# Editing a nanobody against an RHS repeat domain-containing protein

The target was an RHS repeat domain-containing protein from Gammaproteobacteria.

Target sequence: VNTRYEYDGLGNLTRLVSPDSGTTTFEHDAAGNVIRRTDARGTVTEYRYDALNRLIERHSPSDPSLDVQYRYDLTADGNKGIGRL

Starting nanobody, numbered sequentially along the chain: QVQLQESGGGLVQAGGSLRLSCAASGTISDDDIYGWYRQAPGKERELVASITYSGDTDYADSVKGRFTISRDNAKNTVYLQMNSLKPEDTAVYYCAVLTLSLSETLPPKKYWGQGTQVTVSS

Folding the sequences together gives this model.
Amino acid sequence: VNTRYEYDGLGNLTRLVSPDSGTTTFEHDAAGNVIRRTDARGTVTEYRYDALNRLIERHSPSDPSLDVQYRYDLTADGNKGIGRL
Amino acid sequence: QVQLQESGGGLVQAGGSLRLSCAASGTISDDDIYGWYRQAPGKERELVASITYSGDTDYADSVKGRFTISRDNAKNTVYLQMNSLKPEDTAVYYCAVLTLSLSETLPPKKYWGQGTQVTVSS
Repeated sequence: VNTRYEYDGLGNLTRLVSPDSGTTTFEHDAAGNVIRRTDARGTVTEYRYDALNRLIERHSPSDPSLDVQYRYDLTADGNKGIGRL
Repeated sequence: QVQLQESGGGLVQAGGSLRLSCAASGTISDDDIYGWYRQAPGKERELVASITYSGDTDYADSVKGRFTISRDNAKNTVYLQMNSLKPEDTAVYYCAVLTLSLSETLPPKKYWGQGTQVTVSS
């Protein structure tokens, strides 16, 4: 067993320990969305979501020039616009 | 984007066995983690078993020794063999996949199947 995975009581992945990439941790909001990732080098990425749980921002606290905003079409299709700028 | 189709649920007497299947389609990666979750009436959804692409497994204490998760990577299908079933195992069982992103563009995301009812009568 080379990679280890840890979960909270709701089944959200909170930690991944890889022999190759080291430890990555994850934090979640009450809906189970990942709101923060911290990699083995300590680099933090933060995520925000709208009321429909769609990703609207990726934020890099150590280098905000890398921040990304996501906009969605006003259609009945929901999350088809994820990742579109 | 991943779509999941569960099958194999049903009604079974205590002590019996069922095998659940979960066929996955869409964008699938060696980093993805598959799991079976269940939700009994009035309870929170709980992780029952998980399996990685390389075959590493984890189980809830309540099912260890009775349930076995496995996968067929060529068919992108994950199975849950449930033996020695008890009335306490009655729940809707959900297949889920956690897609891990190697880039920091998208956060990890969990995709859910529609669920399959398992009912264990005493």

All structures and binding effects here came from a structure prediction model, not from laboratory measurements.

## Candidate 1: Ile33Leu, Ser101Gly, Ser103Pro

Scoring the binder with leucine in place of Ile33, glycine in place of Ser101 and proline in place of Ser103 suggested poorer binding. The starting design remained the reference, the best so far and the base for further edits.

Ile33 in CDR1 had rested against target Tyr5. In CDR3, the Ser101 backbone had hydrogen-bonded to target Arg37, while Ser103 had no steady contact. The candidate could not be placed reliably, so its contacts were unknown.

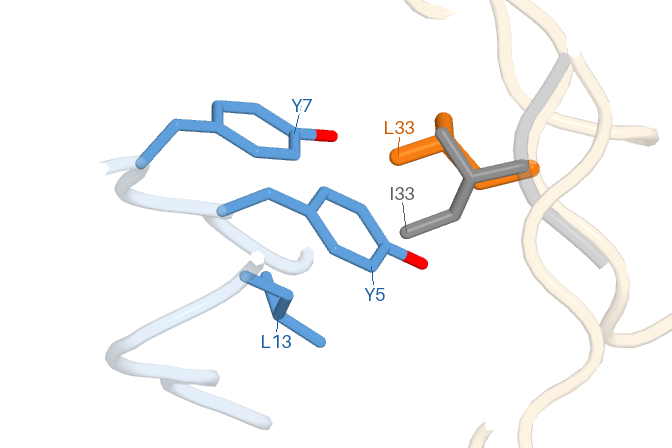
Leucine in place of Ile33 near target Tyr5, Tyr7 and Leu13, with the old side chain gray, the new one orange and target residues blue. Each close-up shows one of several predicted models, with close polar atoms joined by dashes; the text follows the consensus of the predictions, so the two can differ.

## Candidate 2: Ile33Leu, Leu106Trp, Pro107Trp

With leucine in place of Ile33 and tryptophan in place of both Leu106 and Pro107, binding was expected to weaken, and the reference stood.

Pro107 in CDR3 had nestled against target Tyr47, Tyr49 and Leu55, whereas Leu106 only grazed the surface. No dependable pose emerged. Adjacent tryptophans may have been too bulky here.

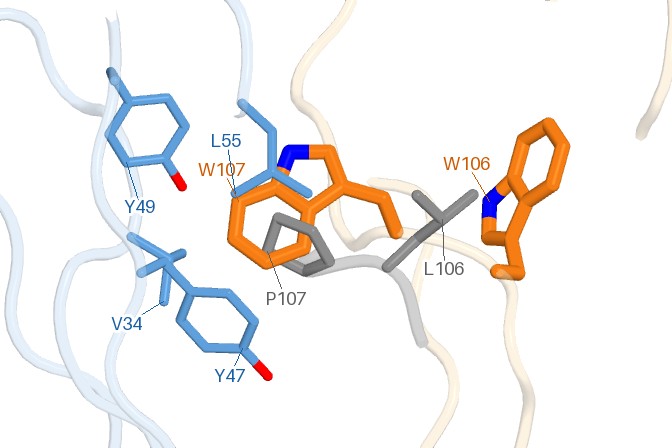
Tryptophans in place of Pro107 and Leu106, with target Val34, Tyr47, Tyr49 and Leu55.

## Candidate 3: Ile33Leu, Thr52Ser, Lys110Tyr

Bearing leucine in place of Ile33, serine in place of Thr52 and tyrosine in place of Lys110, the binder was predicted to bind more strongly. It became the reference.

Leu33 reached beyond target Tyr5 to Tyr7 and Leu13, covering more hydrophobic surface. In CDR2, Ser52 still leaned on target Tyr5, and the unedited Ser50 gained a hydrogen bond to target Tyr7. In CDR3, Tyr110 hydrogen-bonded to the target backbone at Leu13, where lysine had used Gly11. Leu33 had also appeared in both losing candidates, so its companions evidently mattered.

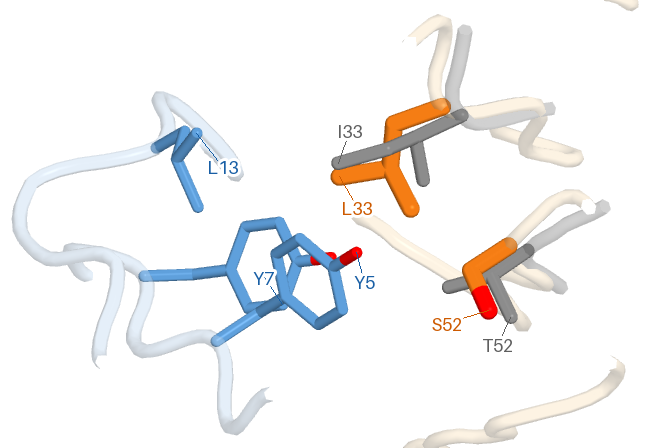
Leucine in place of Ile33 and serine in place of Thr52, with target Tyr5, Tyr7 and Leu13.

## Candidate 4: Ser50Leu, Leu106Asn, Pro108Phe, Tyr110Ser

Scoring leucine in place of Ser50, asparagine in place of Leu106, phenylalanine in place of Pro108 and serine in place of Tyr110 suggested far poorer binding. None was kept.

The pose was uncertain, but leucine lacked the hydroxyl that Ser50 had offered target Tyr7. The edits also put at risk Pro108's fit against target Phe26 and Val34, and Tyr110's hydrogen bond.

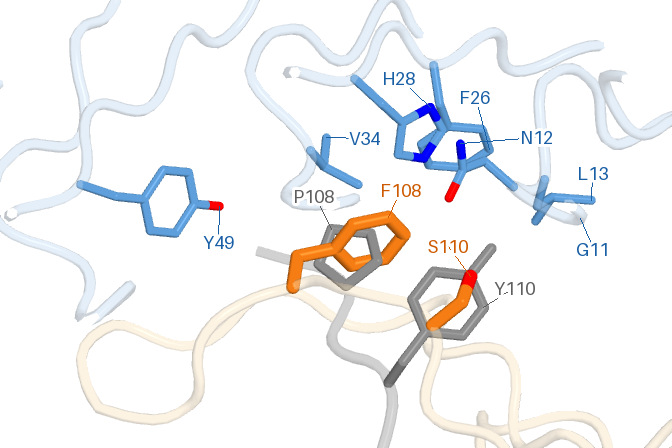
Phenylalanine in place of Pro108 and serine in place of Tyr110, with target Leu13, Phe26, His28 and Val34.

## Candidate 5: Leu33Met, Pro107Glu, Pro108Ser

With methionine in place of Leu33, glutamate in place of Pro107 and serine in place of Pro108, binding was expected to weaken sharply. The reference held.

The prolines had covered target Phe26, Val34, Tyr47 and Leu55. Flexible, polar replacements probably suited that largely hydrophobic patch badly, though no trustworthy pose was available to check.

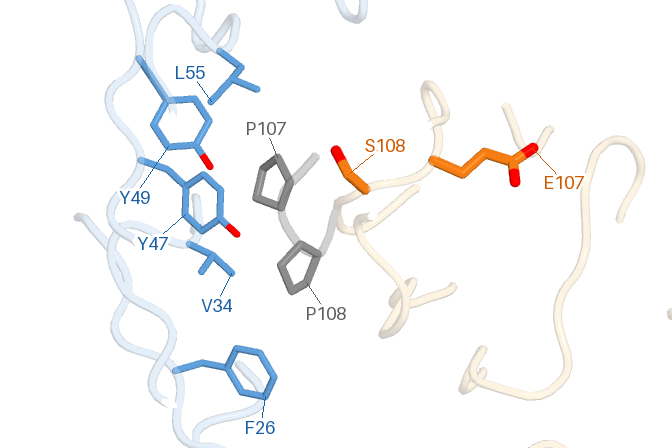
Glutamate in place of Pro107 and serine in place of Pro108, overlaid on the reference pose with target Phe26, Val34, Tyr47 and Leu55.

## Candidate 6: Leu33Thr, Asp58Glu, Glu104Lys

Bearing threonine in place of Leu33, glutamate in place of Asp58 and lysine in place of Glu104, the binder was predicted to bind much less strongly and was dropped.

Asp58 in CDR2 had lain against target Tyr7, and the Glu104 backbone in CDR3 had hydrogen-bonded to target Arg58. The new pose was unresolved. Lysine may have been repelled by that arginine, and threonine offered less hydrophobic surface than leucine.

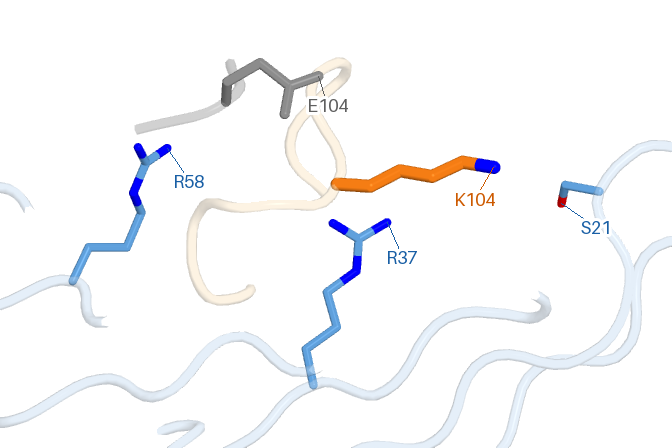
Lysine in place of Glu104, overlaid on the reference pose with target Ser21, Arg37 and Arg58.

## Candidate 7: Leu100Phe, Leu106Ile, Tyr110Asp

Scoring phenylalanine in place of Leu100, isoleucine in place of Leu106 and aspartate in place of Tyr110 suggested far poorer binding, leaving the reference unchanged.

Both CDR3 leucines had only brushed the target, while Tyr110 had bonded to the backbone of target Leu13. The short, charged aspartate was therefore a plausible culprit, although the candidate had no reliable placement.

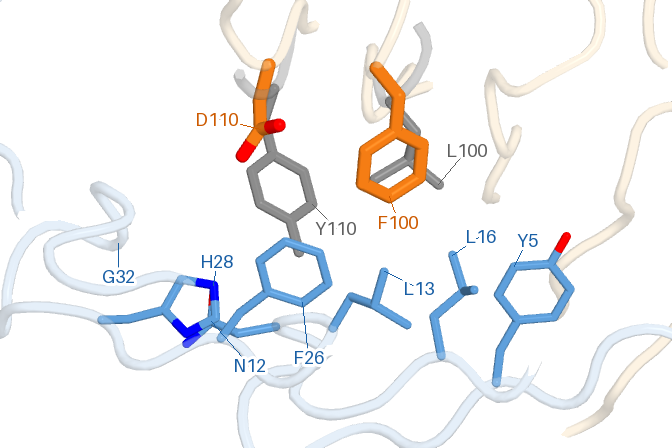
Aspartate in place of Tyr110 and phenylalanine in place of Leu100, overlaid on the reference pose with target Leu13, Leu16, Phe26 and His28.

## Candidate 8: Asp58Asn, Glu104Ser, Thr105Asp

With asparagine in place of Asp58, serine in place of Glu104 and aspartate in place of Thr105, binding was expected to strengthen. This became the reference.

Thr105 had made a backbone hydrogen bond to target Tyr70. Asp105 instead formed salt bridges with target Arg37 and Arg58, pairing opposite charges, and its backbone bonded to target Tyr47. The backbone bond from binder position 104 moved from target Arg58 to Arg37. Asn58 stayed against target Tyr7 and added a hydrogen bond to the backbone of target Tyr5. Any of these could have contributed.

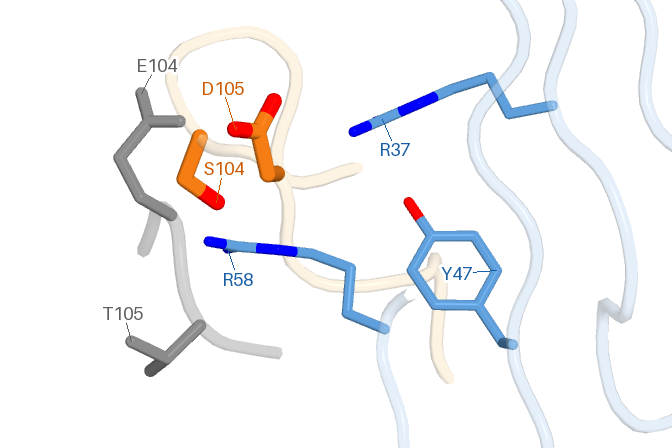
Aspartate in place of Thr105 and serine in place of Glu104, with target Arg37, Tyr47 and Arg58 and the old binder overlaid on the new pose.

## Candidate 9: Asp56Glu, Leu98Lys, Pro107Leu

Bearing glutamate in place of Asp56, lysine in place of Leu98 and leucine in place of Pro107, the binder was predicted to bind far less strongly and was set aside.

Asp56 in CDR2 had touched target Asn2 and Thr3, and Leu98 in CDR3 had sat against target Leu13. No convincing pose remained. A charge beside that hydrophobic residue may have hurt, as may the loss of proline's rigidity.

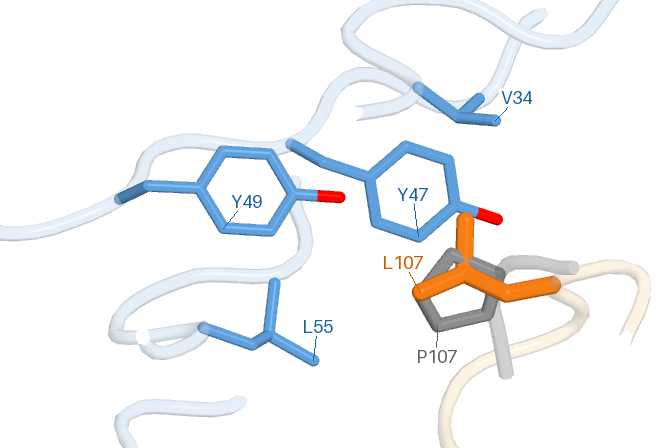
Leucine in place of Pro107, with target Val34, Tyr47, Tyr49 and Leu55.

## Candidate 10: Leu102Arg

Scoring arginine in place of Leu102 suggested essentially unchanged binding, so the edit was not kept.

Leu102 in CDR3 had skimmed target Leu16. Now the backbones of binder Ser101, Arg102 and Ser103 bonded to target Arg37. Ser104 lost its bond to that arginine, and Asp105 lost both its salt bridge to it and its bond to target Tyr47. Gains and losses apparently cancelled.

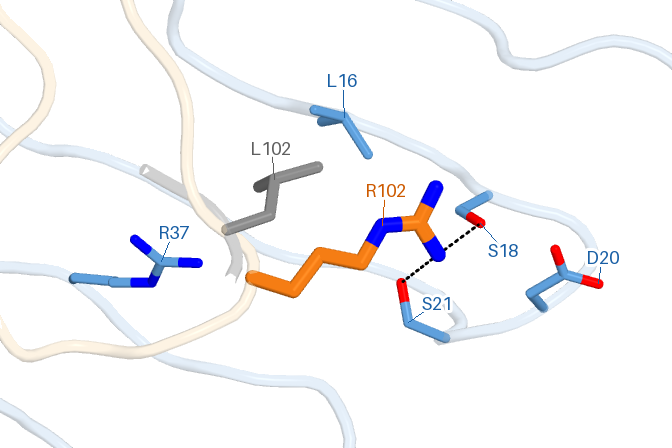
Arginine in place of Leu102, with target Leu16, Asp20 and Arg37.

## Candidate 11: Ser50Ala, Ser52Leu, Leu98Asn

With alanine in place of Ser50, leucine in place of Ser52 and asparagine in place of Leu98, binding was expected to weaken greatly. The reference stayed.

The model could not settle on a pose. Alanine removed the hydroxyl facing target Tyr7, leucine may have crowded target Tyr5, and polar asparagine was probably a poor partner for target Leu13.

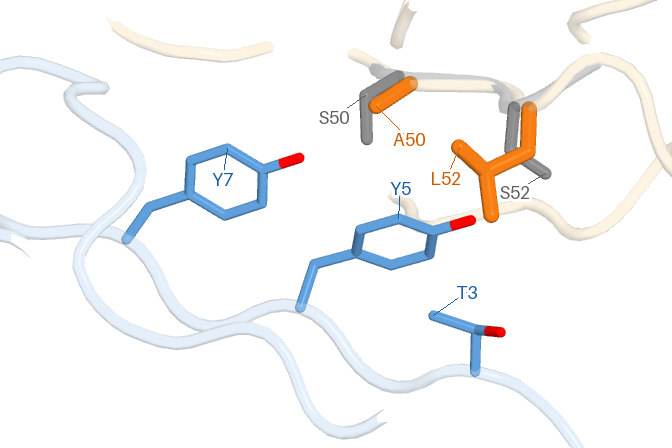
Leucine in place of Ser52 and alanine in place of Ser50, with target Thr3, Tyr5 and Tyr7.

## Candidate 12: Asp105Pro, Pro107Phe, Pro108Leu

Bearing proline in place of Asp105, phenylalanine in place of Pro107 and leucine in place of Pro108, the binder was predicted to bind much less strongly and was discarded.

The charge facing target Arg37 and Arg58 was gone, and the pose became doubtful. Binder positions 107 and 108 stayed hydrophobic, but relocating proline may have reshaped the loop.

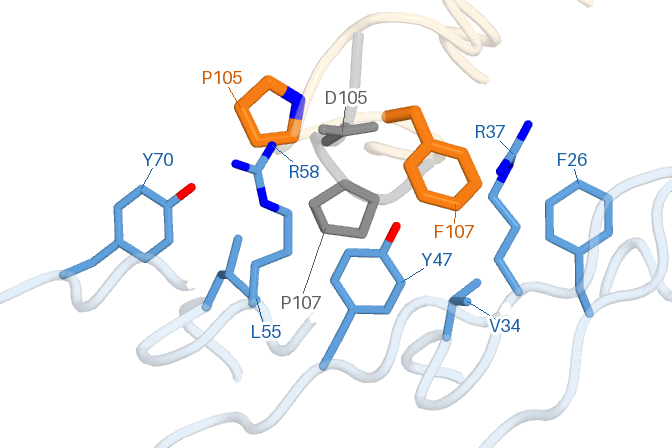
Proline in place of Asp105 and phenylalanine in place of Pro107, with target Arg37, Tyr47, Leu55 and Arg58.

## Candidate 13: Leu106Phe

Scoring phenylalanine in place of Leu106 suggested about the same binding, and the reference was retained.

Like leucine, the ring only grazed target Arg37, Tyr47, Leu55 and Tyr70. Target Arg37 traded binder Ser104 and Asp105 for the backbones of Ser101 and Leu102. Binder Leu100 settled against target Leu13, while Asp105 lost its bond to target Tyr47. It looked like another even exchange.

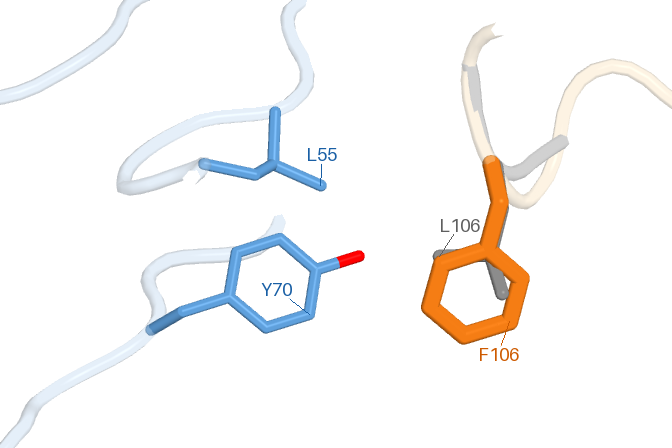
Phenylalanine in place of Leu106, with target Leu55 and Tyr70.

## Candidate 14: Asp56Glu, Leu100Phe, Asp105Ser

With glutamate in place of Asp56, phenylalanine in place of Leu100 and serine in place of Asp105, binding was expected to weaken. Nothing was carried forward.

Glu56 kept target Asn2 but lost Thr3, and Phe100 pressed against target Leu16. Ser105 hydrogen-bonded to target Tyr47 and Arg58 but, being neutral, formed no salt bridges. That loss may have outweighed the added packing.

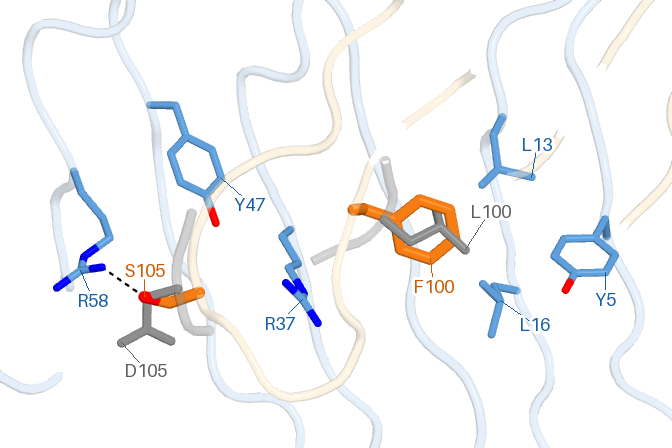
Serine in place of Asp105 and phenylalanine in place of Leu100, with target Leu16, Arg37, Tyr47 and Arg58.

## Candidate 15: Asp105Arg, Leu106Asn, Pro107Leu

Bearing arginine in place of Asp105, asparagine in place of Leu106 and leucine in place of Pro107, the binder was predicted to bind less strongly. The reference held.

Arg105 hydrogen-bonded to target Thr45 and Ser60, Asn106 bonded to target Arg37, Tyr47 and Arg58, and Leu107 covered target Tyr47, Tyr49 and Leu55. Despite these contacts, the salt bridges were gone and a positive side chain lay against target Arg58, which may have cost more.

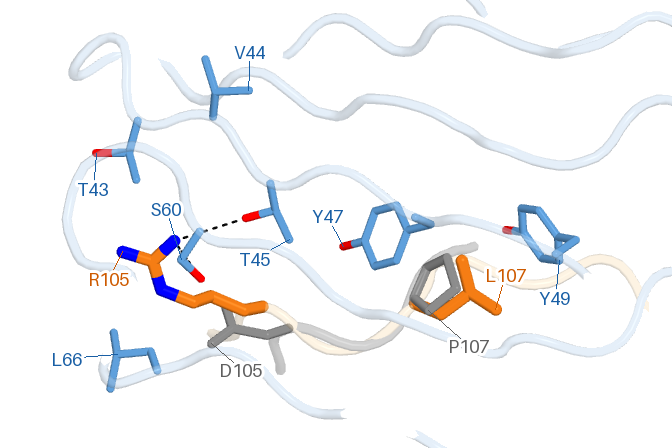
Arginine in place of Asp105 and leucine in place of Pro107, with target Thr45, Tyr47, Tyr49 and Ser60.

## Candidate 16: Leu98Ile

Scoring isoleucine in place of Leu98 suggested better binding, making this the reference.

Leucine had packed against target Leu13, yet isoleucine only brushed it and target Tyr7. Elsewhere, binder Ser50 gained packing against target Tyr7, Pro107 reached target Val34, and the Leu106 backbone bonded to target Arg37, which lost its salt bridge to Asp105. The local contacts did not explain the gain. Isoleucine's branching near the backbone may have repositioned CDR3.

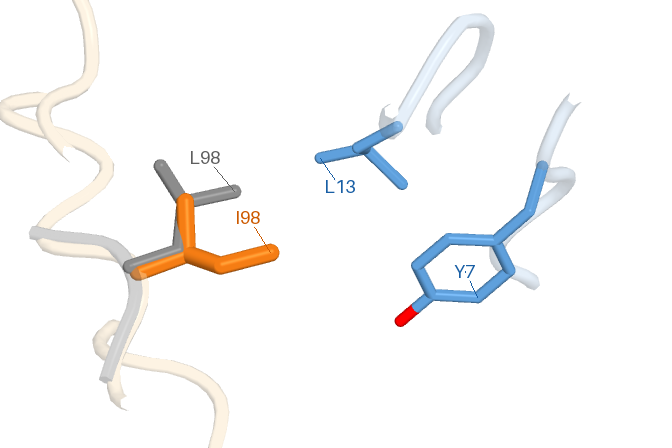
Isoleucine in place of Leu98, with target Tyr7 and Leu13.

## Candidate 17: Tyr34Met, Leu100Ile, Leu102Arg, Leu106Phe

With methionine in place of Tyr34, isoleucine in place of Leu100, arginine in place of Leu102 and phenylalanine in place of Leu106, binding was expected to strengthen. All four entered the reference.

Ile100 turned glancing contacts into packing against target Leu13 and Leu16, while Arg102 left that Leu16 and only skimmed target Arg37. Phe106 traded a backbone bond to target Arg37 for contact with target Leu85. Ser104 now rested on target Arg37 and Thr45 and took over Asp105's backbone bond to target Tyr47. Position 34 in CDR1 had no steady contact before or after.

Arg102 and Phe106 had each been neutral on an earlier reference, so the gain may have come from the other edits or from the combination.

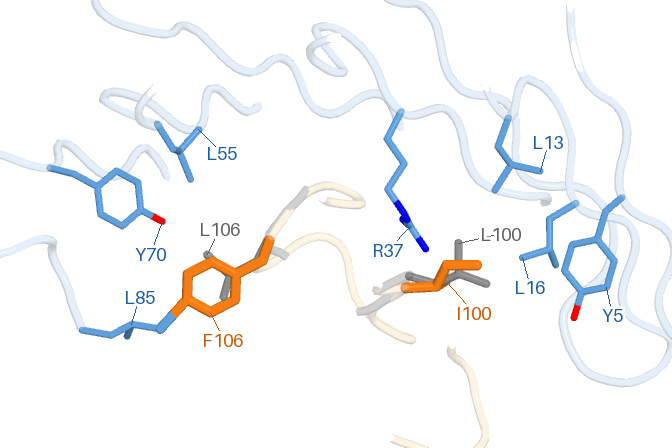
Phenylalanine in place of Leu106 and isoleucine in place of Leu100, with target Leu13, Leu16, Arg37 and Leu85.

## Candidate 18: Leu33Phe, Phe106Gly, Pro108Ala

Bearing phenylalanine in place of Leu33, glycine in place of Phe106 and alanine in place of Pro108, the binder was predicted to bind far less strongly and was dropped.

No reliable complex emerged. A ring may have been too large for Leu33's spot against target Tyr5 and Leu13. Glycine and alanine probably loosened CDR3 and offered less surface to target Leu85, Phe26 and Val34.

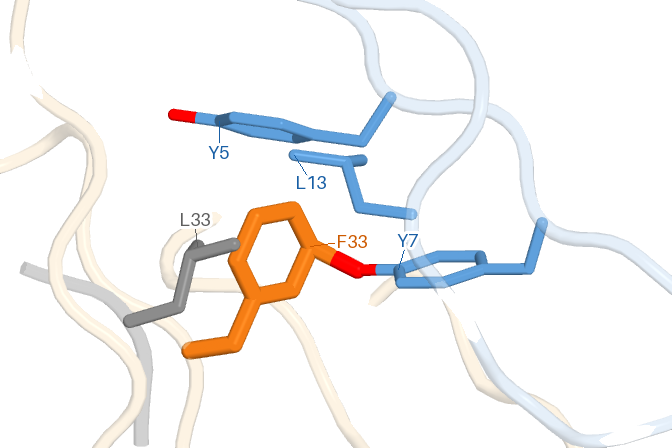
Phenylalanine in place of Leu33, with target Tyr5, Tyr7 and Leu13.

## Candidate 19: Asp56Leu, Ser104Tyr, Pro107Ala

Scoring leucine in place of Asp56, tyrosine in place of Ser104 and alanine in place of Pro107 suggested far poorer binding. The reference stood.

Leu56 made fuller contact with target Asn2 and Thr3. Tyr104 hydrogen-bonded to target Asp39 but gave up serine's contacts, Ala107 kept target Tyr47 but lost Val34 and Leu55, and Ser50 lost its packing against target Tyr7. The losses presumably dominated.

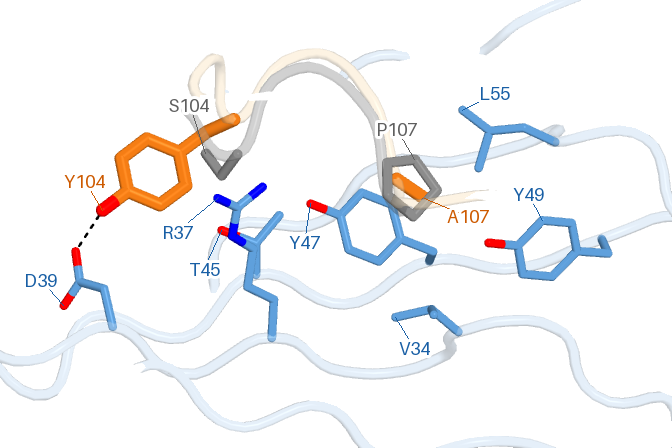
Tyrosine in place of Ser104 and alanine in place of Pro107, with target Val34, Asp39, Tyr47 and Leu55.

## The final design and what this target wants

Candidate 17 was the best overall, with a confidently modelled interface and far better predicted binding than the start.

Final sequence: QVQLQESGGGLVQAGGSLRLSCAASGTISDDDLMGWYRQAPGKERELVASISYSGDTNYADSVKGRFTISRDNAKNTVYLQMNSLKPEDTAVYYCAVITISRSSDFPPKYYWGQGTQVTVSS

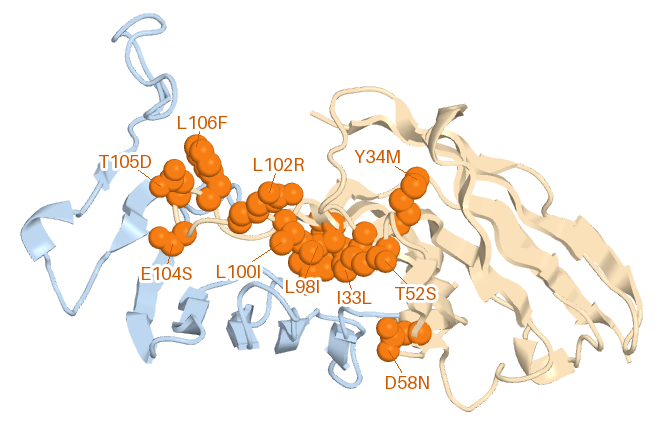
The final complex, with the target pale blue, the binder pale orange and side chains that differ from the start as orange spheres.

Around target Tyr5, Tyr7, Leu13 and Leu16, the predictions favored aliphatic side chains (binder Leu33, Ile98 and Ile100) alongside small polar ones (Ser50, Ser52 and Asn58). Binder Tyr110 hydrogen-bonded to target His28 and the Leu13 backbone. The unedited framework contributed too, with binder Tyr37, Glu44 and Leu47 meeting target Gly11, Leu10 and Tyr7, respectively.

Along CDR3, they favored a small Ser104, a negative Asp105 facing target Arg58, a hydrophobic residue at 106, and rigid Pro107 and Pro108 over target Phe26, Val34, Tyr47 and Leu55. The salt bridge to target Arg37 appeared dispensable.

They argued against replacing either binder proline, Ser50 or Tyr110, removing the charge of Asp105, or putting a polar residue at 98. Those warnings all came from combined edits, and Ile98 was the only edit predicted to help on its own.